Shaping a minibinder against a HigA family antidote protein

The surface this binder covers is made of helices and neighbouring loops, with hydrophobic patches set among charged and polar side chains. It belongs to an addiction module antidote protein of the HigA family, from Pseudomonadota.

Target sequence: MTIRRQDVDAGRIDFKDMMRGSRKVYLPHPGRILMQEWLEPLDISAYRLAHELAVPLSRISAILNGKRSISADTALRLARFFSTSPNLWLGLQQAYDLDQERRLSGRQIESAVHPLGREAA

Starting binder, 94 residues: SEELEEKLEDILSRMIAIAIVAMREAGEAVEEFAEAFGEALENPTEESLEKIKELFEELVDKIEDEKLKKLMKDYLAVFSKLFEKWIEVEKKLQ

Predicted starting complex, target first:
């Protein structure tokens, strides 16, 4: 769900309740950003995008549903079609992957793996 | 309700994701942005909002990708409006 300017302007959002918790902000899958910032504003369907990128519809659908990563191949195709840097898509994917992994395994990794040089002190 | 938290979380999560990509392209450290956002969320004032805007606008100026710049500007505009509303609400509830 996207916060709309009219909802903010009308005072329908109570920020005090939203900001009191210790909630962590989870980074979005890049497929959500692709859908919300490119496909929806441009009225491009998943079917049309798959056709324009010359890839199977199933690849696009899985990316948009957060089930599949944006590969380098897909990033290059998106970059060409939308006139962006490929690093936009790869960077969004990397940020998401790191955020997810910290959540799933962060404590385990920190317990099992130690920074180089600690035992040298 | 979850609607209010979801809306703020959504715009913040997208801003942070885009800022990370932009900071990597610009060669900037993430820590200054994280500190500024954290301080603003704990103390919502016009001063804390202006700090975020300054950092974000400096970052935008270093980015060559026009689509990334536009996305950053759009997110900052939405965030600023929401944050200004929040400041007003806090003043009225005092």

All structures and outcomes here are computed rather than measured, and real binding may differ.

The binder makes most of its contacts through helix 1, with helix 4 and the loop before it adding others. Each design is compared with the baseline, the best binder so far, and its changes are carried forward only if it becomes the new baseline.

The first design puts aspartate in place of Glu5, isoleucine in place of Val21 and phenylalanine in place of Leu82. On helix 1, Glu5 rests against target Met18 and Arg23, and Val21 against target Leu88, Gly91 and Leu92; Leu82, on helix 4, has no lasting contact. If these changes are applied, binding is predicted to go down. The binder can no longer be placed reliably. Isoleucine may crowd a close fit, but no single change can be blamed.

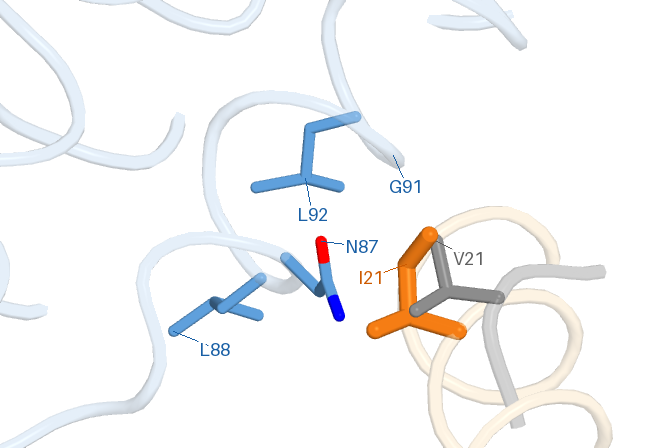
Isoleucine in place of Val21 near target Asn87, Leu88, Gly91 and Leu92, with the old side chain gray, the new one orange and target residues blue. The close-ups each come from a single predicted structure, whose polar contacts are dashed; the text goes by what most predictions agree on, which may be fewer bonds.

Next comes glycine in place of Ser13, a helix 1 residue that grazes the target loop from Val25 to Pro28. Our model suggests that this enhances recognition of the target. Glycine grazes the same residues, while the binder shifts and its Glu9 loses a salt bridge to target Arg23. Glycine usually costs a helix stability, but here the missing side chain may let it settle better against the loop. This design becomes the baseline.

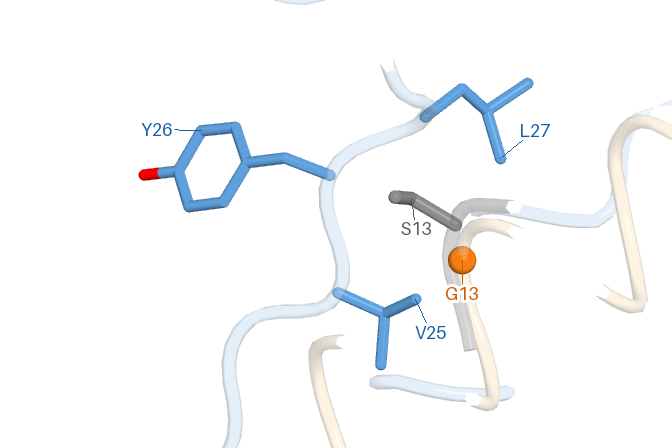
Glycine in place of Ser13 near target Val25, Tyr26 and Leu27, with the old binder laid onto the new pose.

Valine in place of Glu9 is combined with asparagine in place of Glu42 and alanine in place of Lys67. Glu9 lies against target Val25, Glu42 on helix 2 brushes target Arg20, and Lys67 on helix 4 skims target Trp38 and Phe82 to Thr84. Against the baseline, the predicted binding advantage goes to the variant. Val9 nestles against target Met19, Arg23 and Val25, Ala67 meets target Thr84, and Asn42 has no regular partner. As the binder shifts, its Asp65 gains a hydrogen bond to target Ser85 and its Trp86 reaches target Met19, though its Val21 leaves target Leu88. Valine plausibly suits that largely hydrophobic patch, but the credit cannot be divided. All three changes join the baseline.

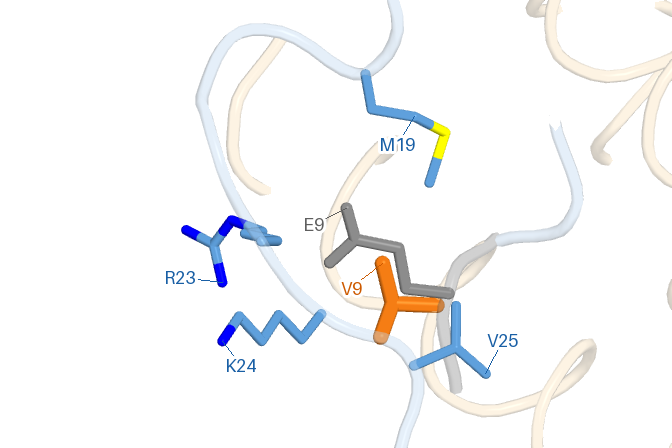
Valine in place of Glu9 near target Met19, Arg23, Lys24 and Val25, with the old binder laid onto the new pose.

Serine in place of Arg14 alters a helix 1 residue that hydrogen-bonds to target Gln36 and sits near the like charge of target Arg32. This variant's affinity is estimated to be lower than the baseline's. Serine only brushes target Pro28, and the shifted binder loses the salt bridge from its Asp10 to target Arg32. Arginine's reach and hydrogen bond seem to outweigh any repulsion.

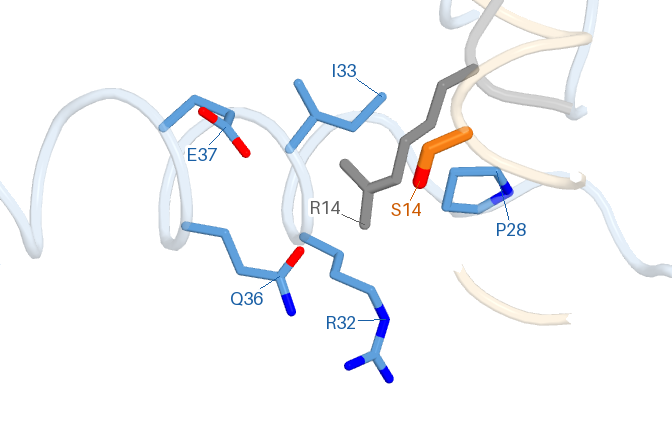
Serine in place of Arg14 near target Pro28, Arg32, Ile33, Gln36 and Glu37.

Another design joins serine in place of Arg14 with serine in place of Ala17 and isoleucine in place of Lys53. Arg14 bonds to target Gln36, Ala17 lightly touches target Leu27, Pro28 and Leu92, and Lys53 on helix 3 has no stable contact. Placed in the baseline, these changes shift predicted binding unfavorably. The binder moves, with Ser14 grazing target Pro28, Ser17 keeping alanine's light contacts and Ile53 staying unengaged. Both Ser14 designs give up the bond to target Gln36, a likely shared cause.

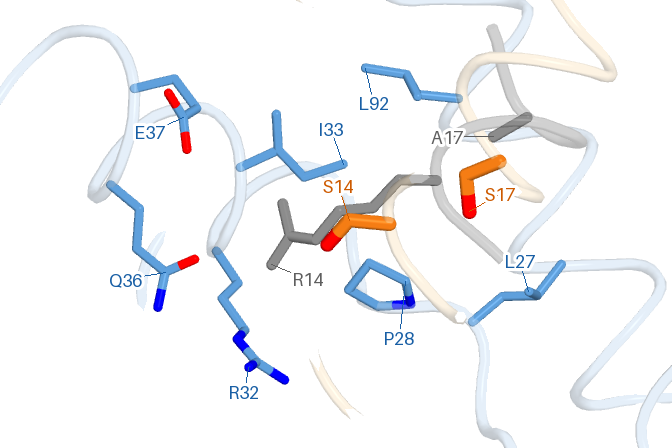
Serines in place of Arg14 and Ala17 near target Leu27, Pro28, Arg32, Gln36 and Leu92.

Now lysine goes in place of Glu25, lysine in place of Ala34 and isoleucine in place of Ala67. Glu25 on helix 1 skims target Ser85, Asn87 and Leu88, Ala34 on helix 2 has no regular partner, and Ala67 rests on target Thr84. If these changes are applied, binding is expected to go down sharply. Lys25 disengages, Ile67 contacts target Trp38, Thr84 and Leu88, and Lys34 bonds to the backbone of target Val25 and pairs with target Asp99. Meanwhile, binder Val9, Ile20 and Arg24 lose target Met19, Ala95 and Gln94 respectively, and binder Glu31 nears the like charge of target Asp99. The new contacts apparently cannot repay the displacement of helix 1, whichever change causes it.

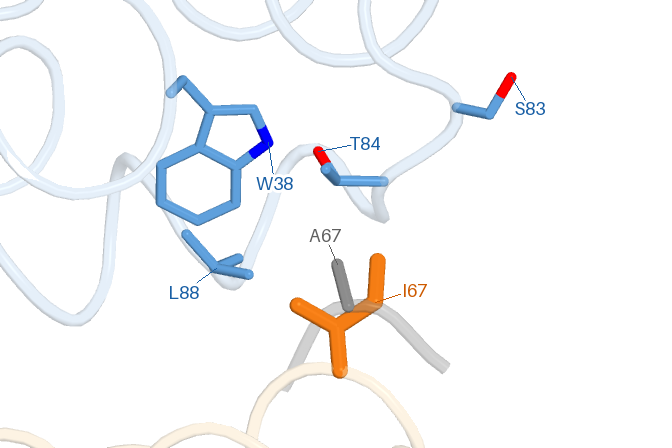
Isoleucine in place of Ala67 near target Trp38, Ser83, Thr84 and Leu88.

Helix 1 next receives methionine in place of Glu6, tyrosine in place of Gly13 and alanine in place of Ile18. Glu6 forms a salt bridge with target Arg23, Gly13 skims target Val25 to Pro28, and Ile18 brushes target Leu92. Our model suggests that this combination greatly hinders recognition of the target. No dependable arrangement of the complex emerges. A bulky ring where glycine outperforms even serine is a natural suspect, although the other changes may contribute.

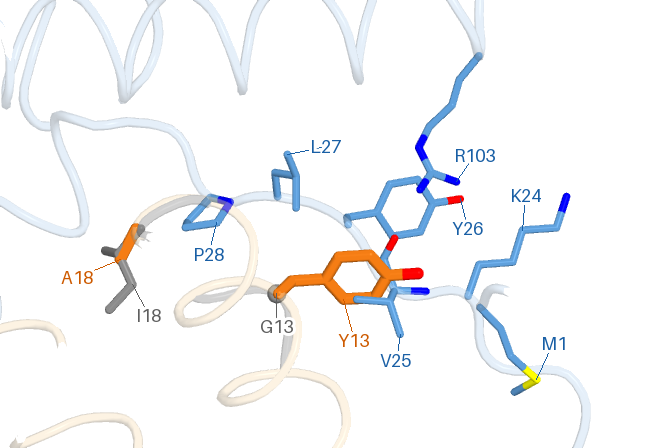
Tyrosine in place of Gly13 and alanine in place of Ile18, laid onto the earlier pose, with target Met1, Lys24 to Pro28 and Arg103.

Lysine in place of Val78 changes a helix 4 position with no lasting target contact. Between variant and baseline, predicted binding is a tie. Lys78 forms a salt bridge with target Glu37, while binder Val9 loses target Met19. These may offset each other, and a surface salt bridge often adds little because water already accommodates both charges.

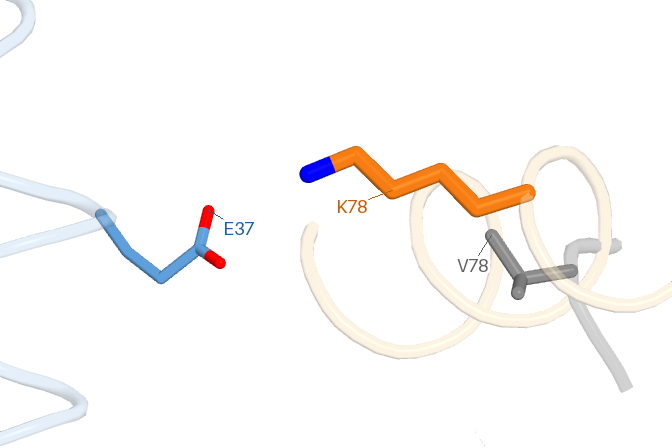
Lysine in place of Val78 near target Glu37.

Serine in place of Ala17 now appears alone, where alanine lightly touches target Leu27, Pro28 and Leu92. The variant's affinity is estimated to be close to the baseline's. The binder shifts, but serine keeps the same light contacts. Either small side chain seems acceptable, which further implicates Ser14 in the earlier combination.

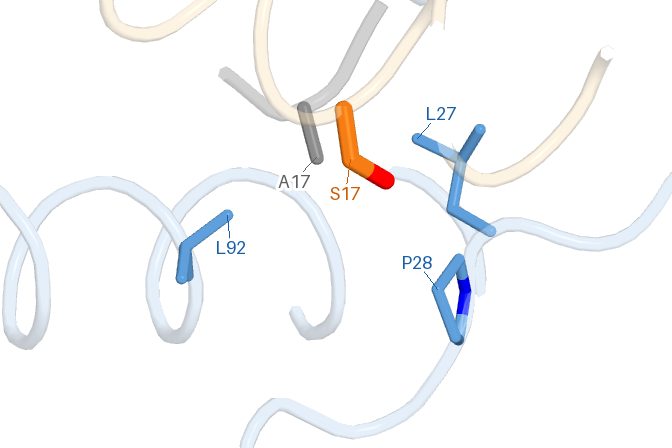
Serine in place of Ala17 near target Leu27, Pro28 and Leu92.

Glutamate in place of Asp65 lengthens a loop residue that hydrogen-bonds to both the backbone and side chain of target Ser85. Placed in the baseline, it leaves predicted binding about where it was. Both bonds survive, Glu65 also leans on target Thr84, and a shift brings binder Val30 against target Ile3. Either acid appears able to do the job.

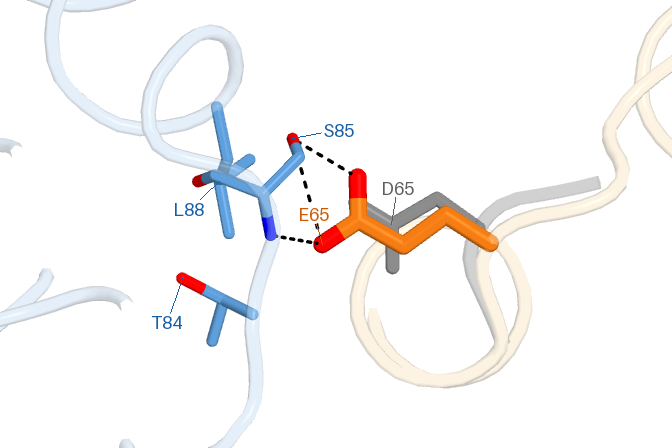
Glutamate in place of Asp65 near target Thr84, Ser85 and Leu88, with the old binder laid onto the new pose.

The next design has phenylalanine in place of Leu8, lysine in place of Leu41 and alanine in place of Leu68, on helices 1, 2 and 4 respectively. Leu8 grazes target Met19, Leu41 grazes target Met18 and Met19, and Leu68 sits against target Leu88. If these changes are applied, modelled binding goes down. In the shifted complex, Phe8 lies against target Phe15, Met18 and Met19, but Lys41 disengages and Ala68 scarcely reaches target Leu88. The hydrophobic contact lost may exceed what the ring adds, though the effects are not separated.

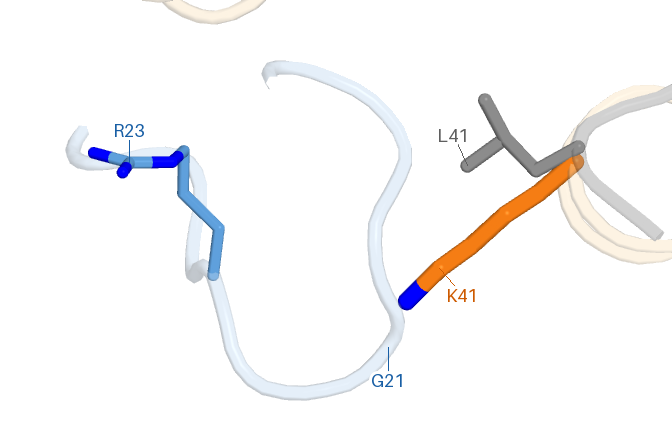
Lysine in place of Leu41 near target Gly21 and Arg23, with the old binder laid onto the new pose.

Methionine goes in place of Leu71, which lies on helix 4 against target Glu37 and Trp38. Our model suggests that this hinders recognition of the target. Met71 keeps both partners, and it and binder Arg14 also reach target Ile33, while binder Trp86 loses target Met19. The contacts do not clearly explain the result; perhaps the more flexible methionine costs more to hold still.

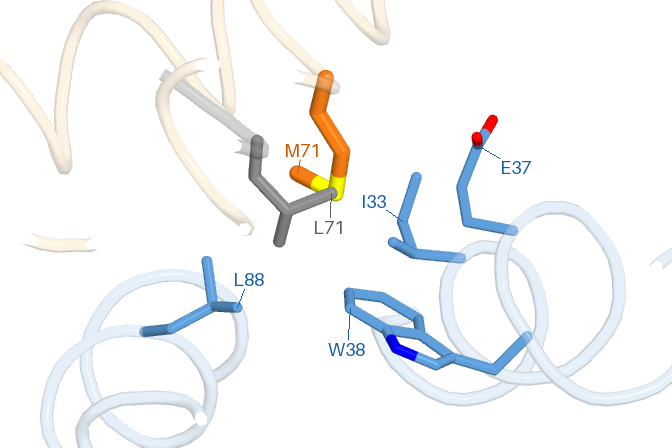
Methionine in place of Leu71 near target Ile33, Glu37, Trp38 and Leu88.

Tyrosine in place of Leu12 changes a helix 1 residue resting on target Val25. In predicted binding, the advantage goes to the baseline. Tyr12 touches target Met19 as well as Val25, while binder Val9 loses that methionine. The same loss occurs in the tied Lys78 design, so a poorer fit of the larger, more polar ring may matter more.

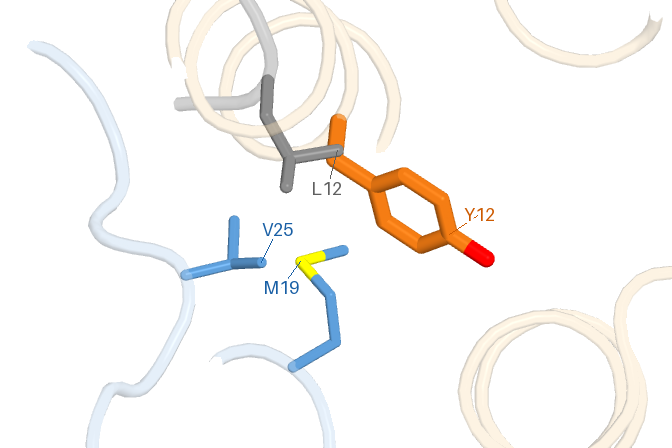
Tyrosine in place of Leu12 near target Met19 and Val25.

Asparagine in place of Glu6 comes with leucine in place of Ile20 and glutamate in place of Asp65. The old residues respectively pair with target Arg23, rest on target Ala95 and bond to target Ser85. The variant's affinity is estimated to be near the baseline's. Asn6 disengages, Leu20 only brushes target Leu27 and Ala95, and Glu65 keeps the bonds and adds target Thr84. With the binder shifted, its Val21 regains target Leu88 and its Trp86 loses target Met19. Gains may balance losses, and the Glu6 salt bridge seems dispensable in this setting.

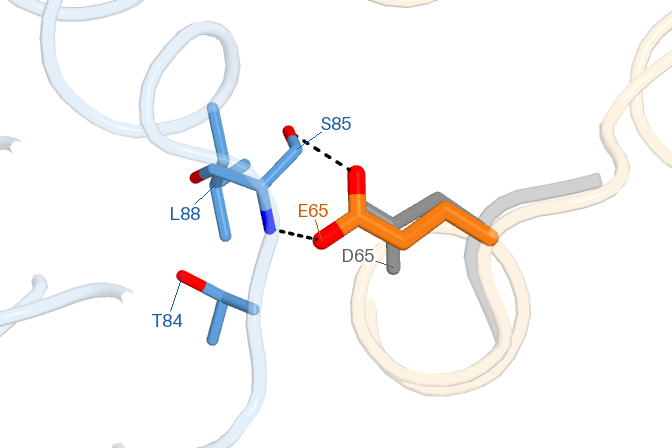
Glutamate in place of Asp65 beside target Thr84, Ser85 and Leu88, with the old binder laid onto the new pose.

Tyrosine in place of Ala34 puts a ring on helix 2, where alanine has no regular target partner. Placed in the baseline, it leaves computed binding essentially unchanged. The binder shifts, Tyr34 meets target Val8 and binder Leu41 meets target Phe15, while binder Val9 loses target Met19. This looks like an exchange of contacts with no net benefit.

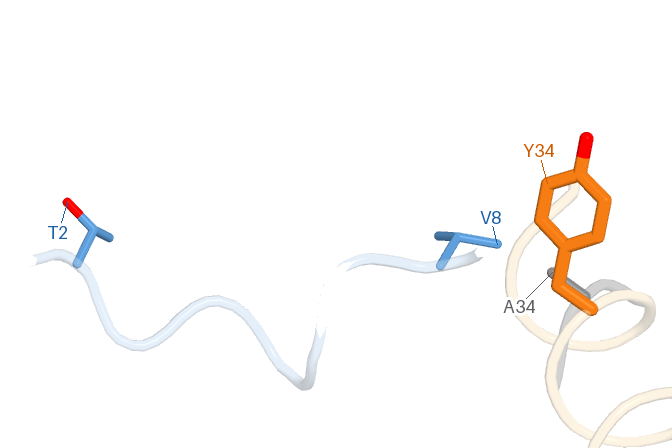
Tyrosine in place of Ala34 near target Thr2 and Val8.

Lysine in place of Glu2 reverses a charge in the binder's opening loop, where glutamate grazes target Arg23. If this change is applied, binding is predicted to stay flat. The binder shifts and Lys2 finds no lasting contact, suggesting that the original touch contributes little.

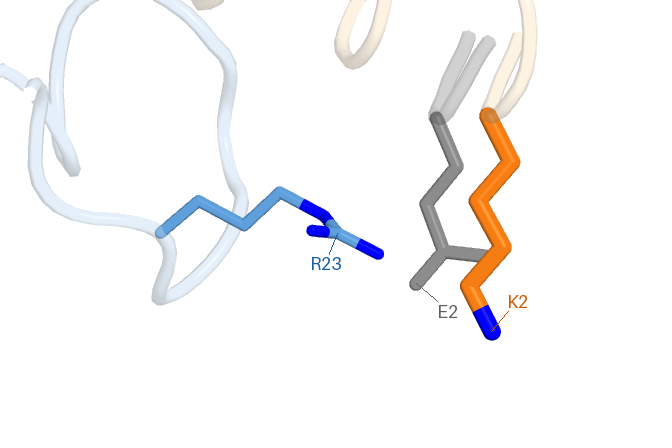
Lysine in place of Glu2 near target Arg23.

The best design overall carries glycine in place of Ser13, valine in place of Glu9, asparagine in place of Glu42 and alanine in place of Lys67. It is predicted to bind far better than the starting binder, and its interface is modelled with confidence.

Final sequence: SEELEEKLVDILGRMIAIAIVAMREAGEAVEEFAEAFGEALNNPTEESLEKIKELFEELVDKIEDEALKKLMKDYLAVFSKLFEKWIEVEKKLQ

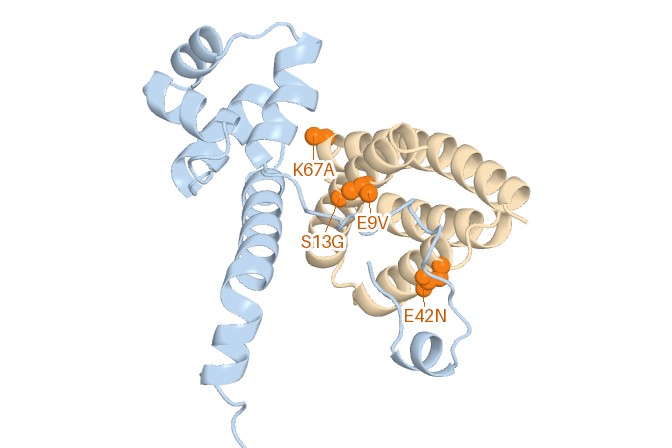
The whole final complex, with the target pale blue, the binder pale orange and side chains that differ from the start as orange spheres.

The predictions favor a binder whose helix 1 lies closely along the target loop from Val25 to Pro28. Glycine at binder position 13 is the one gain traced to a single change. Around it, the favored design uses aliphatic side chains: Val9 and Leu12 on target Val25, Ile16 on target Leu27, Ile20 on target Ala95, and Val21 on target Gly91 and Leu92. Position 17 accepts alanine or serine. Polar contacts flank this strip, with binder Asp10, Arg14 and Arg24 meeting target Arg32, Gln36 and Gln94 respectively.

At the second patch, the predictions accept either acid at binder position 65 for bonding to target Ser85, and prefer leucine to methionine at 71, against target Glu37 and Trp38. Binder Ala67, Leu68 and Tyr75 complete this patch, though none is tested alone. The predictions argue against shortening Arg14 to serine or placing tyrosine at 12 and, less certainly, against bulk at 13, 21 or 67 and loss of the leucines at 41 and 68. Overall, they favor keeping helix 1 well seated over collecting extra contacts at the edges.